Engineer: The target is a 2Fe-2S ferredoxin-type domain-containing protein from Gammaproteobacteria.

Target sequence: MSFKAKSDGHRVIFNGADVGMFCPKTSLLENFDKYNIDIPSLCRAGKCGCCKMVLIKGQVRHGKQSALSEDELEENIVLACCAYSESDIEIELY

Starting nanobody, numbered sequentially along the chain: EVQLVESGGGLVKPGGSLRLSCAASGFTFSIYMMFWFRQAPGKEREFVSAISPRGRIHYADSVKGRFTISRDNAKNSLYLQMNSLRAEDTAVYYCVTAVRVGSKWEEYWGQGTLVTVSS

Backbone model:
Amino acid sequence: MSFKAKSDGHRVIFNGADVGMFCPKTSLLENFDKYNIDIPSLCRAGKCGCCKMVLIKGQVRHGKQSALSEDELEENIVLACCAYSESDIEIELY
Amino acid sequence: EVQLVESGGGLVKPGGSLRLSCAASGFTFSIYMMFWFRQAPGKEREFVSAISPRGRIHYADSVKGRFTISRDNAKNSLYLQMNSLRAEDTAVYYCVTAVRVGSKWEEYWGQGTLVTVSS
Repeated sequence: MSFKAKSDGHRVIFNGADVGMFCPKTSLLENFDKYNIDIPSLCRAGKCGCCKMVLIKGQVRHGKQSALSEDELEENIVLACCAYSESDIEIELY
Repeated sequence: EVQLVESGGGLVKPGGSLRLSCAASGFTFSIYMMFWFRQAPGKEREFVSAISPRGRIHYADSVKGRFTISRDNAKNSLYLQMNSLRAEDTAVYYCVTAVRVGSKWEEYWGQGTLVTVSS
């Protein structure tokens, strides 16, 4: 009896291009680093807002953050440094 | 070359006010987010406030209601109005940005301006 390898990654399209599978246990920013895709960052802790991106499709959850207003969240703006994929997503630079 | 030059720091009593300025050059100021960070003696640099190109603003909880960030894109200038100053606001204040250079984002920090809040 064999078991499947861990398969809970999510497909990510970035700026219209398929990047590959993101691990939902690490932030979007950490996943982008793994693929050598450069996303702007300063604090990397959800405080400054430098890592803002626009979520086109799919869902993320945020850990602790203070840089996004309720209006920005409603506009699907996300913080790469403290966001985690919850589904396959399409996302773009802010 | 990108340059960020802060000014306006000084000594002020608790409850006082200061206005910091940052003169920016060497990049298209009007299309980048601008930031204020600060570093108190013996502590790590901490976020103070940010303003987007189109004027969206946010603040660290510790300064909300007391500090006001603004920008003047025509003058390539960033400002921080600091009111109701407290001893814990004592720090070197830095003007900061991340600018796209080629295919990479590079962070730039000014040299800082010292704010001392003391009796």

Analyst: All the structures and effects we discuss come from computation, and none from experiment.

Engineer: What does W105N do in the binder's CDR3?

Analyst: It ranks lower than the starting sequence. W105 lies against target D38 and P40, and its backbone forms a hydrogen bond with D38. With asparagine there is no reliably predicted pose. The backbone bond remains chemically possible, so the likely cost is the loss of the broad indole surface.

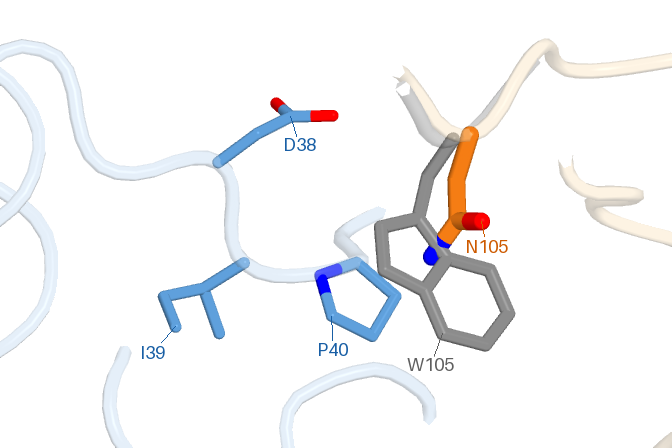
W105N overlaid on the parent pose near target D38, I39 and P40, with the old side chain gray, the new one orange and target residues blue. Throughout, dashed lines are the polar contacts of just the one model drawn; some don't hold up in repeat predictions, and the text doesn't count them.

Engineer: How does H58R in CDR2 fare?

Analyst: It is predicted to destabilize the complex severely. Binder H58 hydrogen-bonds to the backbone of target K47 and C48 and rests against C48 and A67. The arginine variant cannot be placed with confidence. A long, charged side chain may fit poorly so close to the target's main chain.

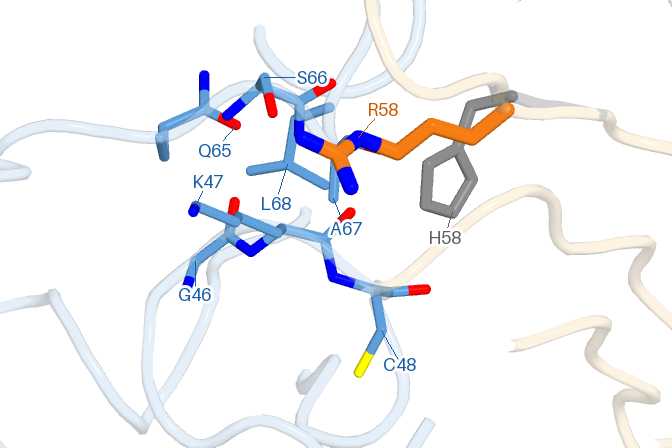
H58R overlaid on the parent pose, beside target K47, C48 and A67.

Engineer: And H58F+W105F?

Analyst: That variant ranks far worse, again without a dependable pose. Phenylalanine cannot make histidine's hydrogen bonds to the target backbone, and it offers less surface than tryptophan to target D38 and P40. Either loss could matter, and the pair does not separate them.

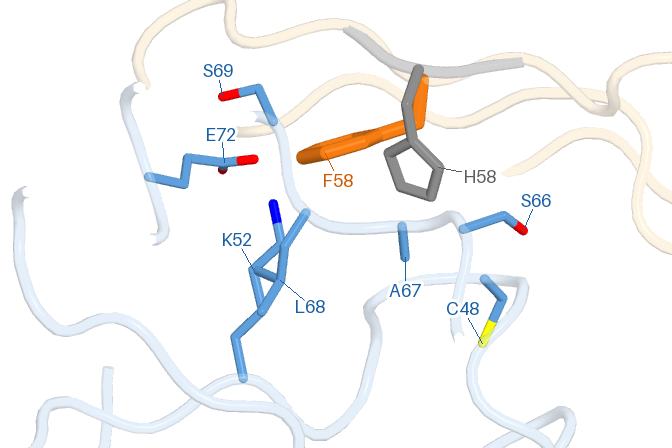
H58F overlaid on the parent pose, with target C48, K52, A67 and E72.

Engineer: What about A98V in CDR3?

Analyst: It is predicted to stabilize the complex, so it enters the parent sequence, the running best on which variants are built. Alanine only grazes target C50, whereas valine makes contact with P40, L42 and C50. Its two extra methyl groups appear to fill space over this nonpolar patch, where binder F35, F37 and V96 already meet target L42.

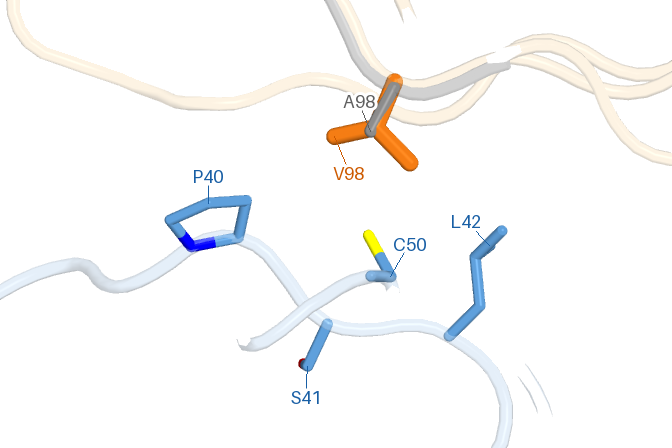
A98V among target P40, S41, L42 and C50.

Engineer: How does V98W+W105L compare with that parent sequence?

Analyst: It ranks much lower. In the parent, V98 sits on the nonpolar patch and W105 covers target D38, I39 and P40, but the variant gives no trustworthy arrangement to compare. Tryptophan may be too bulky at 98, leucine too small at 105, or both.

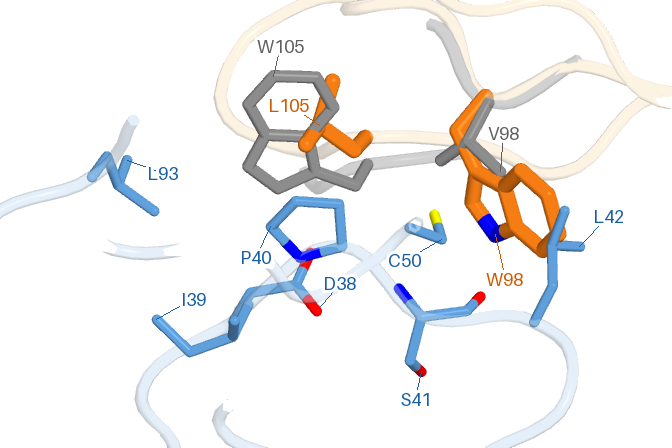
V98W and W105L overlaid on the parent pose, near target D38, P40, L42 and C50.

Engineer: What happens with R56D+V98A?

Analyst: The pair is predicted to be deleterious. R56 in CDR2 forms salt bridges with E72 and E75 on a target helix. Aspartate loses both and hydrogen-bonds to target Y94 instead, while alanine at 98 only brushes P40 and C50. An acid seems a poor match for two glutamates, though giving up valine could explain the drop by itself.

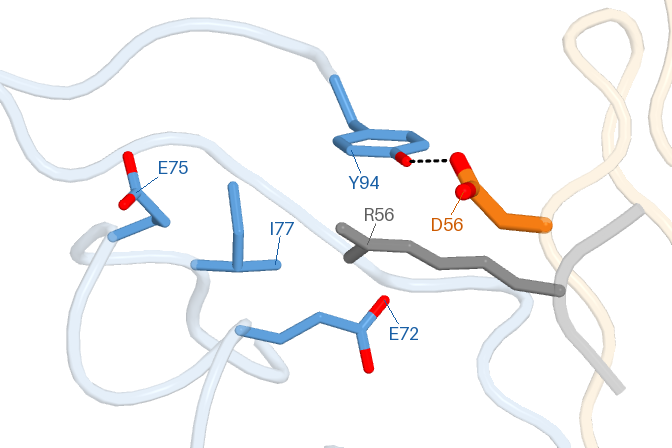
R56D with target E72, E75, I77 and Y94.

Engineer: And R54W+W105N?

Analyst: It ranks far worse than the parent sequence. Binder R54, in CDR2, has no consistent target contact to lose, whereas W105 covers target D38 through P40. No reliable pose emerges. W105N is already unfavorable alone and probably contributes here, but the share of R54W is unknown.

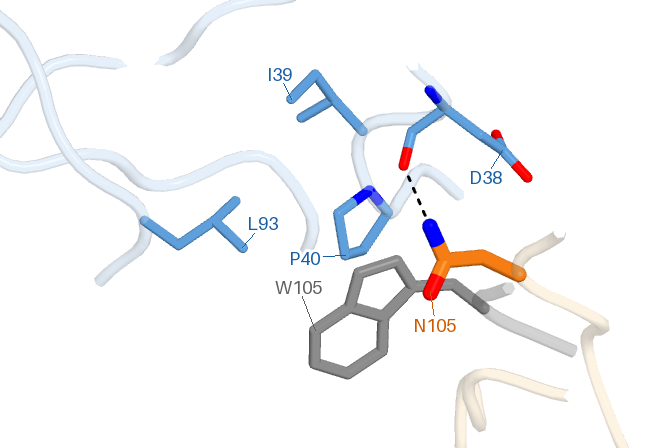
W105N beside target D38, I39, P40 and L93.

Engineer: What is the effect of K104L+E107A, both in CDR3?

Analyst: It is predicted to be neutral, and the parent sequence stays. Leucine at 104 settles against target D38, which lysine hardly reaches, while alanine at 107 gives up most of glutamate's contact with target L42. The changes might cancel, or neither contact may count for much.

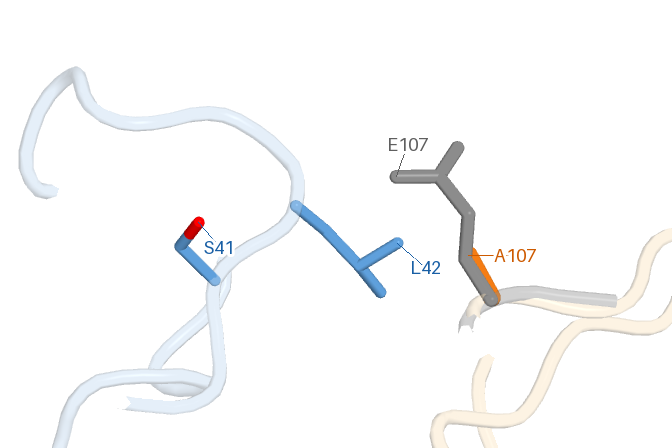
E107A next to target S41 and L42.

Engineer: What about E107H alone?

Analyst: It ranks about level with the parent sequence and is not kept. Histidine preserves the contact with target L42 and adds a hydrogen bond to the backbone of S41. The extra bond brings no evident benefit, which suggests that position 107 is tolerant.

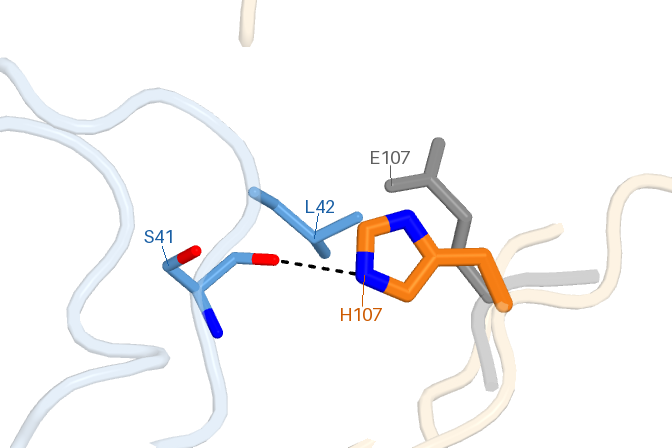
E107H next to target S41 and L42.

Engineer: How does V98A+W105F do?

Analyst: It is predicted to be strongly deleterious, and its placement on the target is uncertain. Both substitutions shrink side chains that together cover target D38, I39, P40, L42 and C50. Alanine at 98 is compatible with a defined pose in the starting sequence, so phenylalanine probably fails to stand in for tryptophan, at least alongside that alanine.

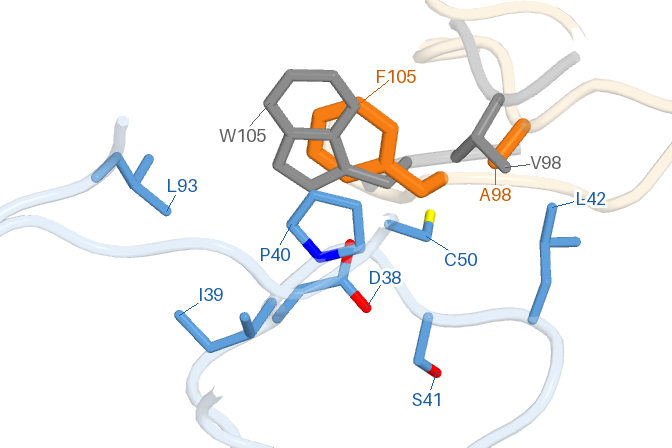
V98A and W105F with target D38, I39, P40, L42 and C50.

Engineer: What does S52D+H58N do in CDR2?

Analyst: This variant ranks higher and becomes the parent sequence. Binder S52 has no steady partner, but D52 forms a salt bridge with the target's K52 and a hydrogen bond with Y94, despite lying near the like-charged E72. H58 touches only target A67 in the outgoing parent; N58 keeps that contact and hydrogen-bonds to the K47 backbone. Binder R54 also comes to rest on Y94. The added polar pairing plausibly explains the gain, though neither substitution can be credited alone.

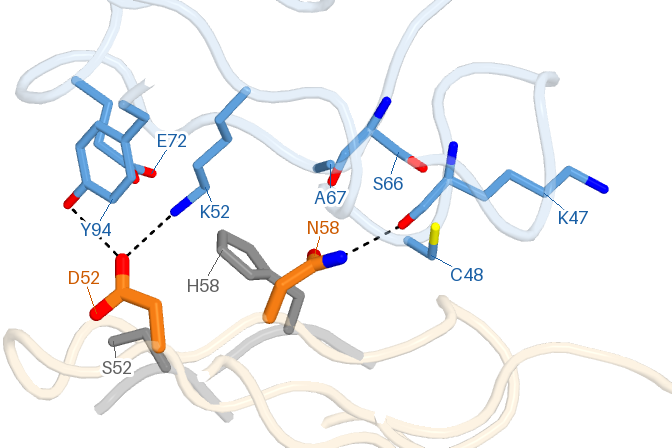
S52D and H58N with target K47, K52, A67, E72 and Y94.

Engineer: And R56Y+V101I?

Analyst: It is predicted to be beneficial, and both substitutions carry forward. Tyrosine gives up arginine's salt bridges but still lies against target E72 and hydrogen-bonds to E75. Binder R54 gains a hydrogen bond to target Y94. Position 101 in CDR3 makes no lasting contact with either side chain. That points toward tyrosine, whose rigid ring can pack while its hydroxyl pairs with a carboxylate, but an indirect effect of isoleucine cannot be excluded.

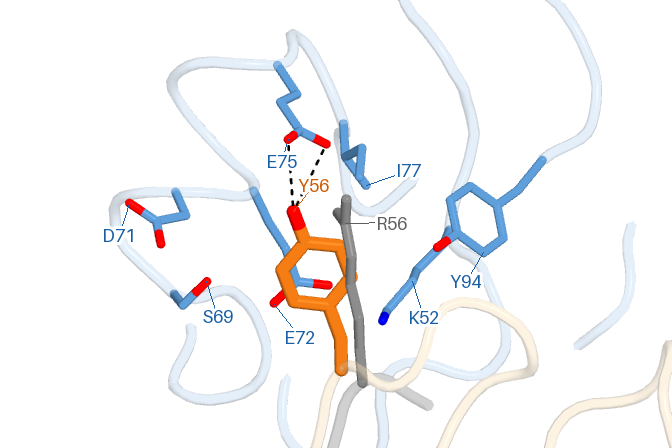
R56Y with target E72, E75, I77 and Y94.

Engineer: Where does F35D+K104H land?

Analyst: It ranks worse than the new parent sequence. F35 in CDR1 presses against target L42, C48 and C50, whereas aspartate only skims the first two. Histidine at 104, like lysine, scarcely meets target D38. New contacts from binder M33 to target K52 and from binder F37 to target C48 do not compensate. The likely problem is a charge replacing a ring on a nonpolar surface.

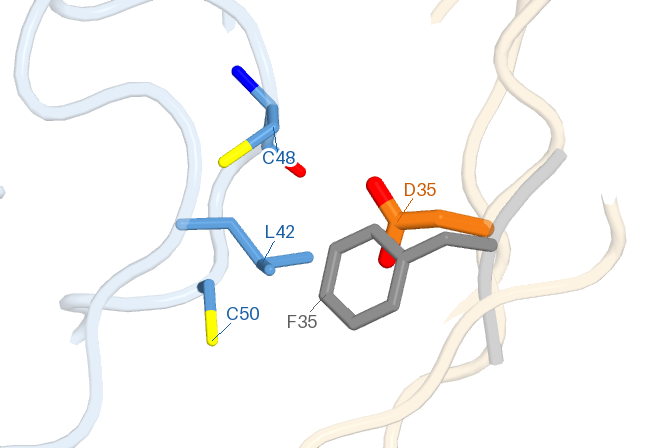
F35D facing target L42, C48 and C50.

Engineer: What does K104L do by itself?

Analyst: The ranking is essentially unchanged, so lysine stays. Leucine again makes fuller contact with target D38, with no apparent gain. This suggests that the earlier K104L+E107A result reflects two minor changes more than two large ones cancelling.

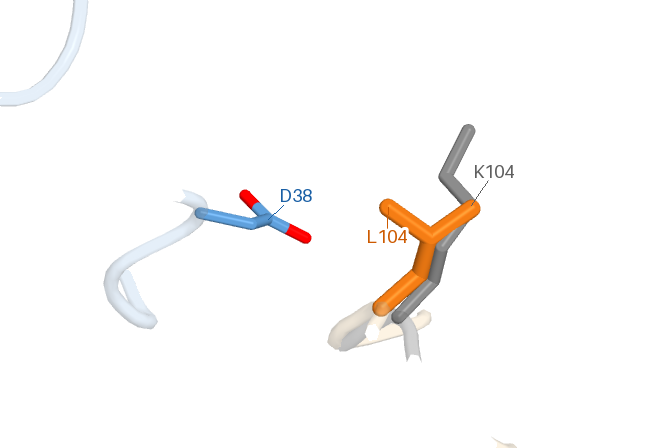
K104L beside target D38.

Engineer: How about D52E+Y56A?

Analyst: Together they are predicted to destabilize the complex. Glutamate at binder 52 reproduces aspartate's contacts with target K52 and Y94. Alanine at 56, however, loses hold of target E72 and E75, and binder R54 no longer packs against Y94. Removing tyrosine is the more visible cause, although the longer acid might also shift the loop.

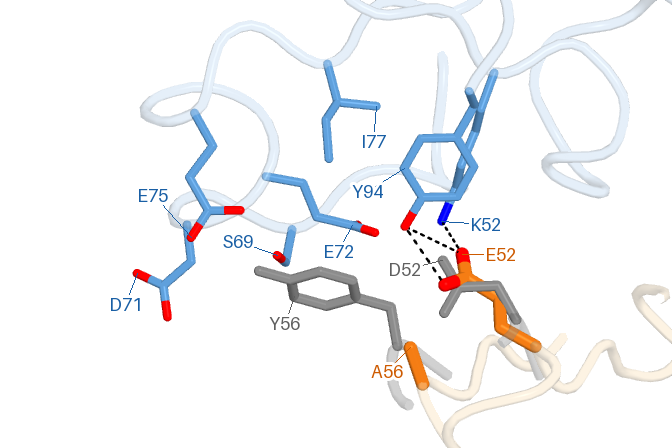
D52E and Y56A with target K52, E72, E75 and Y94.

Engineer: What comes of Y56R+V98D?

Analyst: It ranks far lower. Arginine regains its salt bridges with target E72 and E75. Aspartate at 98 still touches target P40 and C50 and hydrogen-bonds to the S41 backbone, but loses L42. Binder N58 adds a bond to the target's C48 backbone. Burying a carboxylate in valine's place probably costs more than these bonds return, and losing tyrosine may add to the penalty.

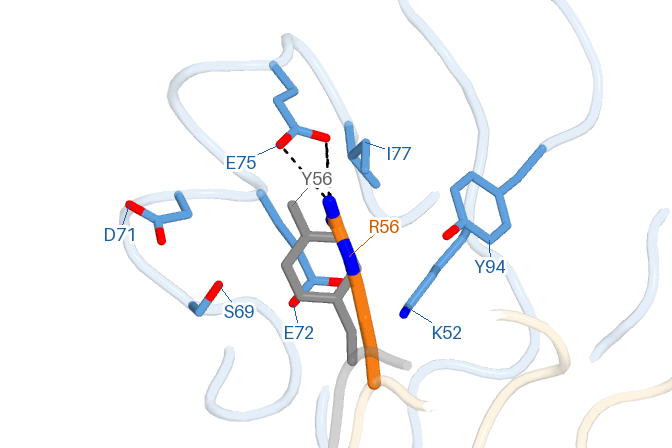
Y56R with target E72, E75, I77 and Y94.

Engineer: And M33S+V98N?

Analyst: The prediction is a large destabilization. M33 in CDR1 lies over target G49, a contact serine does not maintain. Asparagine at 98 bonds to the target's S41 backbone and keeps C50 but loses P40 and L42, and binder R54 loses its hydrogen bond to Y94. The effects cannot be separated, but once more a polar bond seems a poor trade for nonpolar packing.

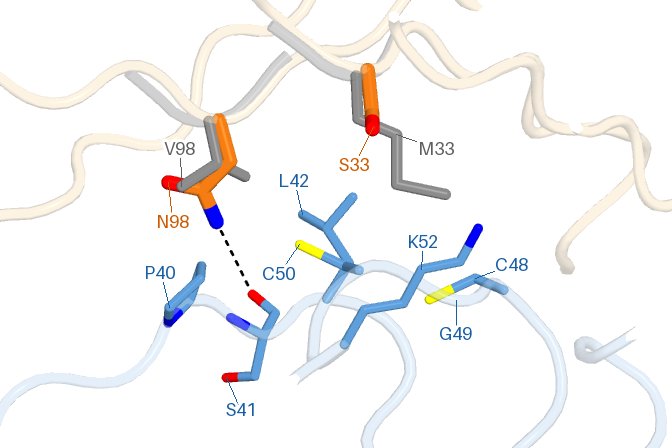
M33S and V98N with target P40, S41, L42, G49 and C50.

Engineer: What does R100F do in CDR3?

Analyst: It is predicted to be neutral and is not adopted. Arginine only brushes target L93, and phenylalanine finds no regular partner. The hydrogen bond from binder R54 to target Y94 disappears here too, so that bond probably contributes little.

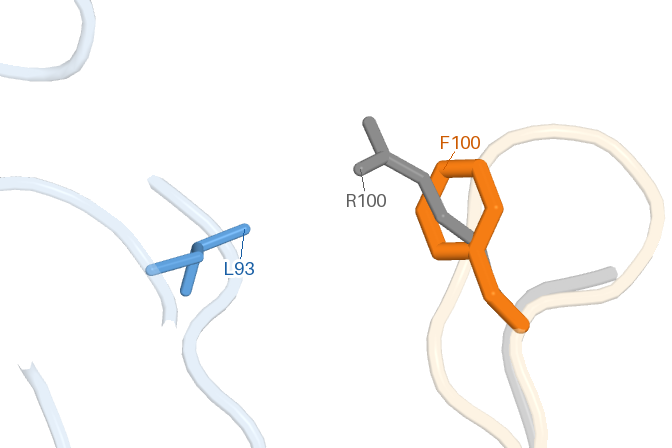
R100F near target L93.

Engineer: Which sequence ranks best overall?

Analyst: The one carrying S52D+R56Y+H58N+A98V+V101I. It ranks far better than the start, and its interface is predicted with confidence.

Its sequence is: EVQLVESGGGLVKPGGSLRLSCAASGFTFSIYMMFWFRQAPGKEREFVSAIDPRGYINYADSVKGRFTISRDNAKNSLYLQMNSLRAEDTAVYYCVTVVRIGSKWEEYWGQGTLVTVSS

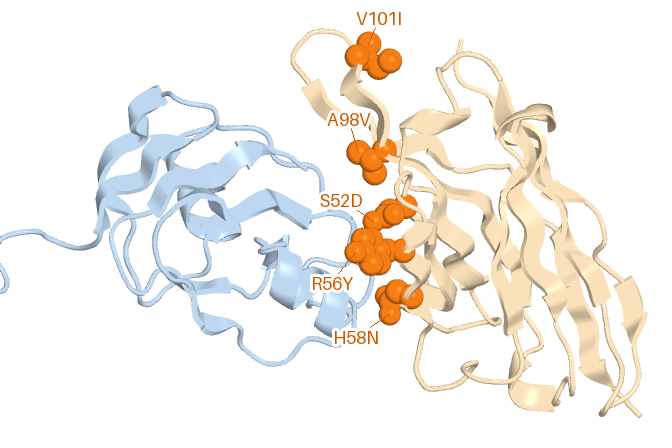
The whole final complex, with the target pale blue, the binder pale orange and the side chains that differ from the start as orange spheres.

Engineer: What does this target want from a binder?

Analyst: The predictions favor nonpolar cover for target P40, L42, C48 and C50, supplied by an aromatic F35 and a compact, branched V98, with tryptophan at 105 lying over D38 and P40. Binder M33, V96 and the framework residues F37 and F47 extend that surface, though their individual contributions are not isolated.

In CDR2 they favor matched polar groups: an acid at 52 for target K52 and Y94, tyrosine at 56 for E72 and E75, and a compact hydrogen-bonding residue such as asparagine at 58 for the K47 backbone. These choices come from paired substitutions, so each is less certain than valine at 98.

They argue against smaller residues at 105, arginine at 58 and alanine at 98. Paired variants also caution against polar or very bulky residues at 98, an acid at 35, aspartate or alanine at 56, and phenylalanine at 58. Binder positions 100, 104 and 107 appear tolerant, and the contacts added at 104 and 107 bring no predicted gain in binding.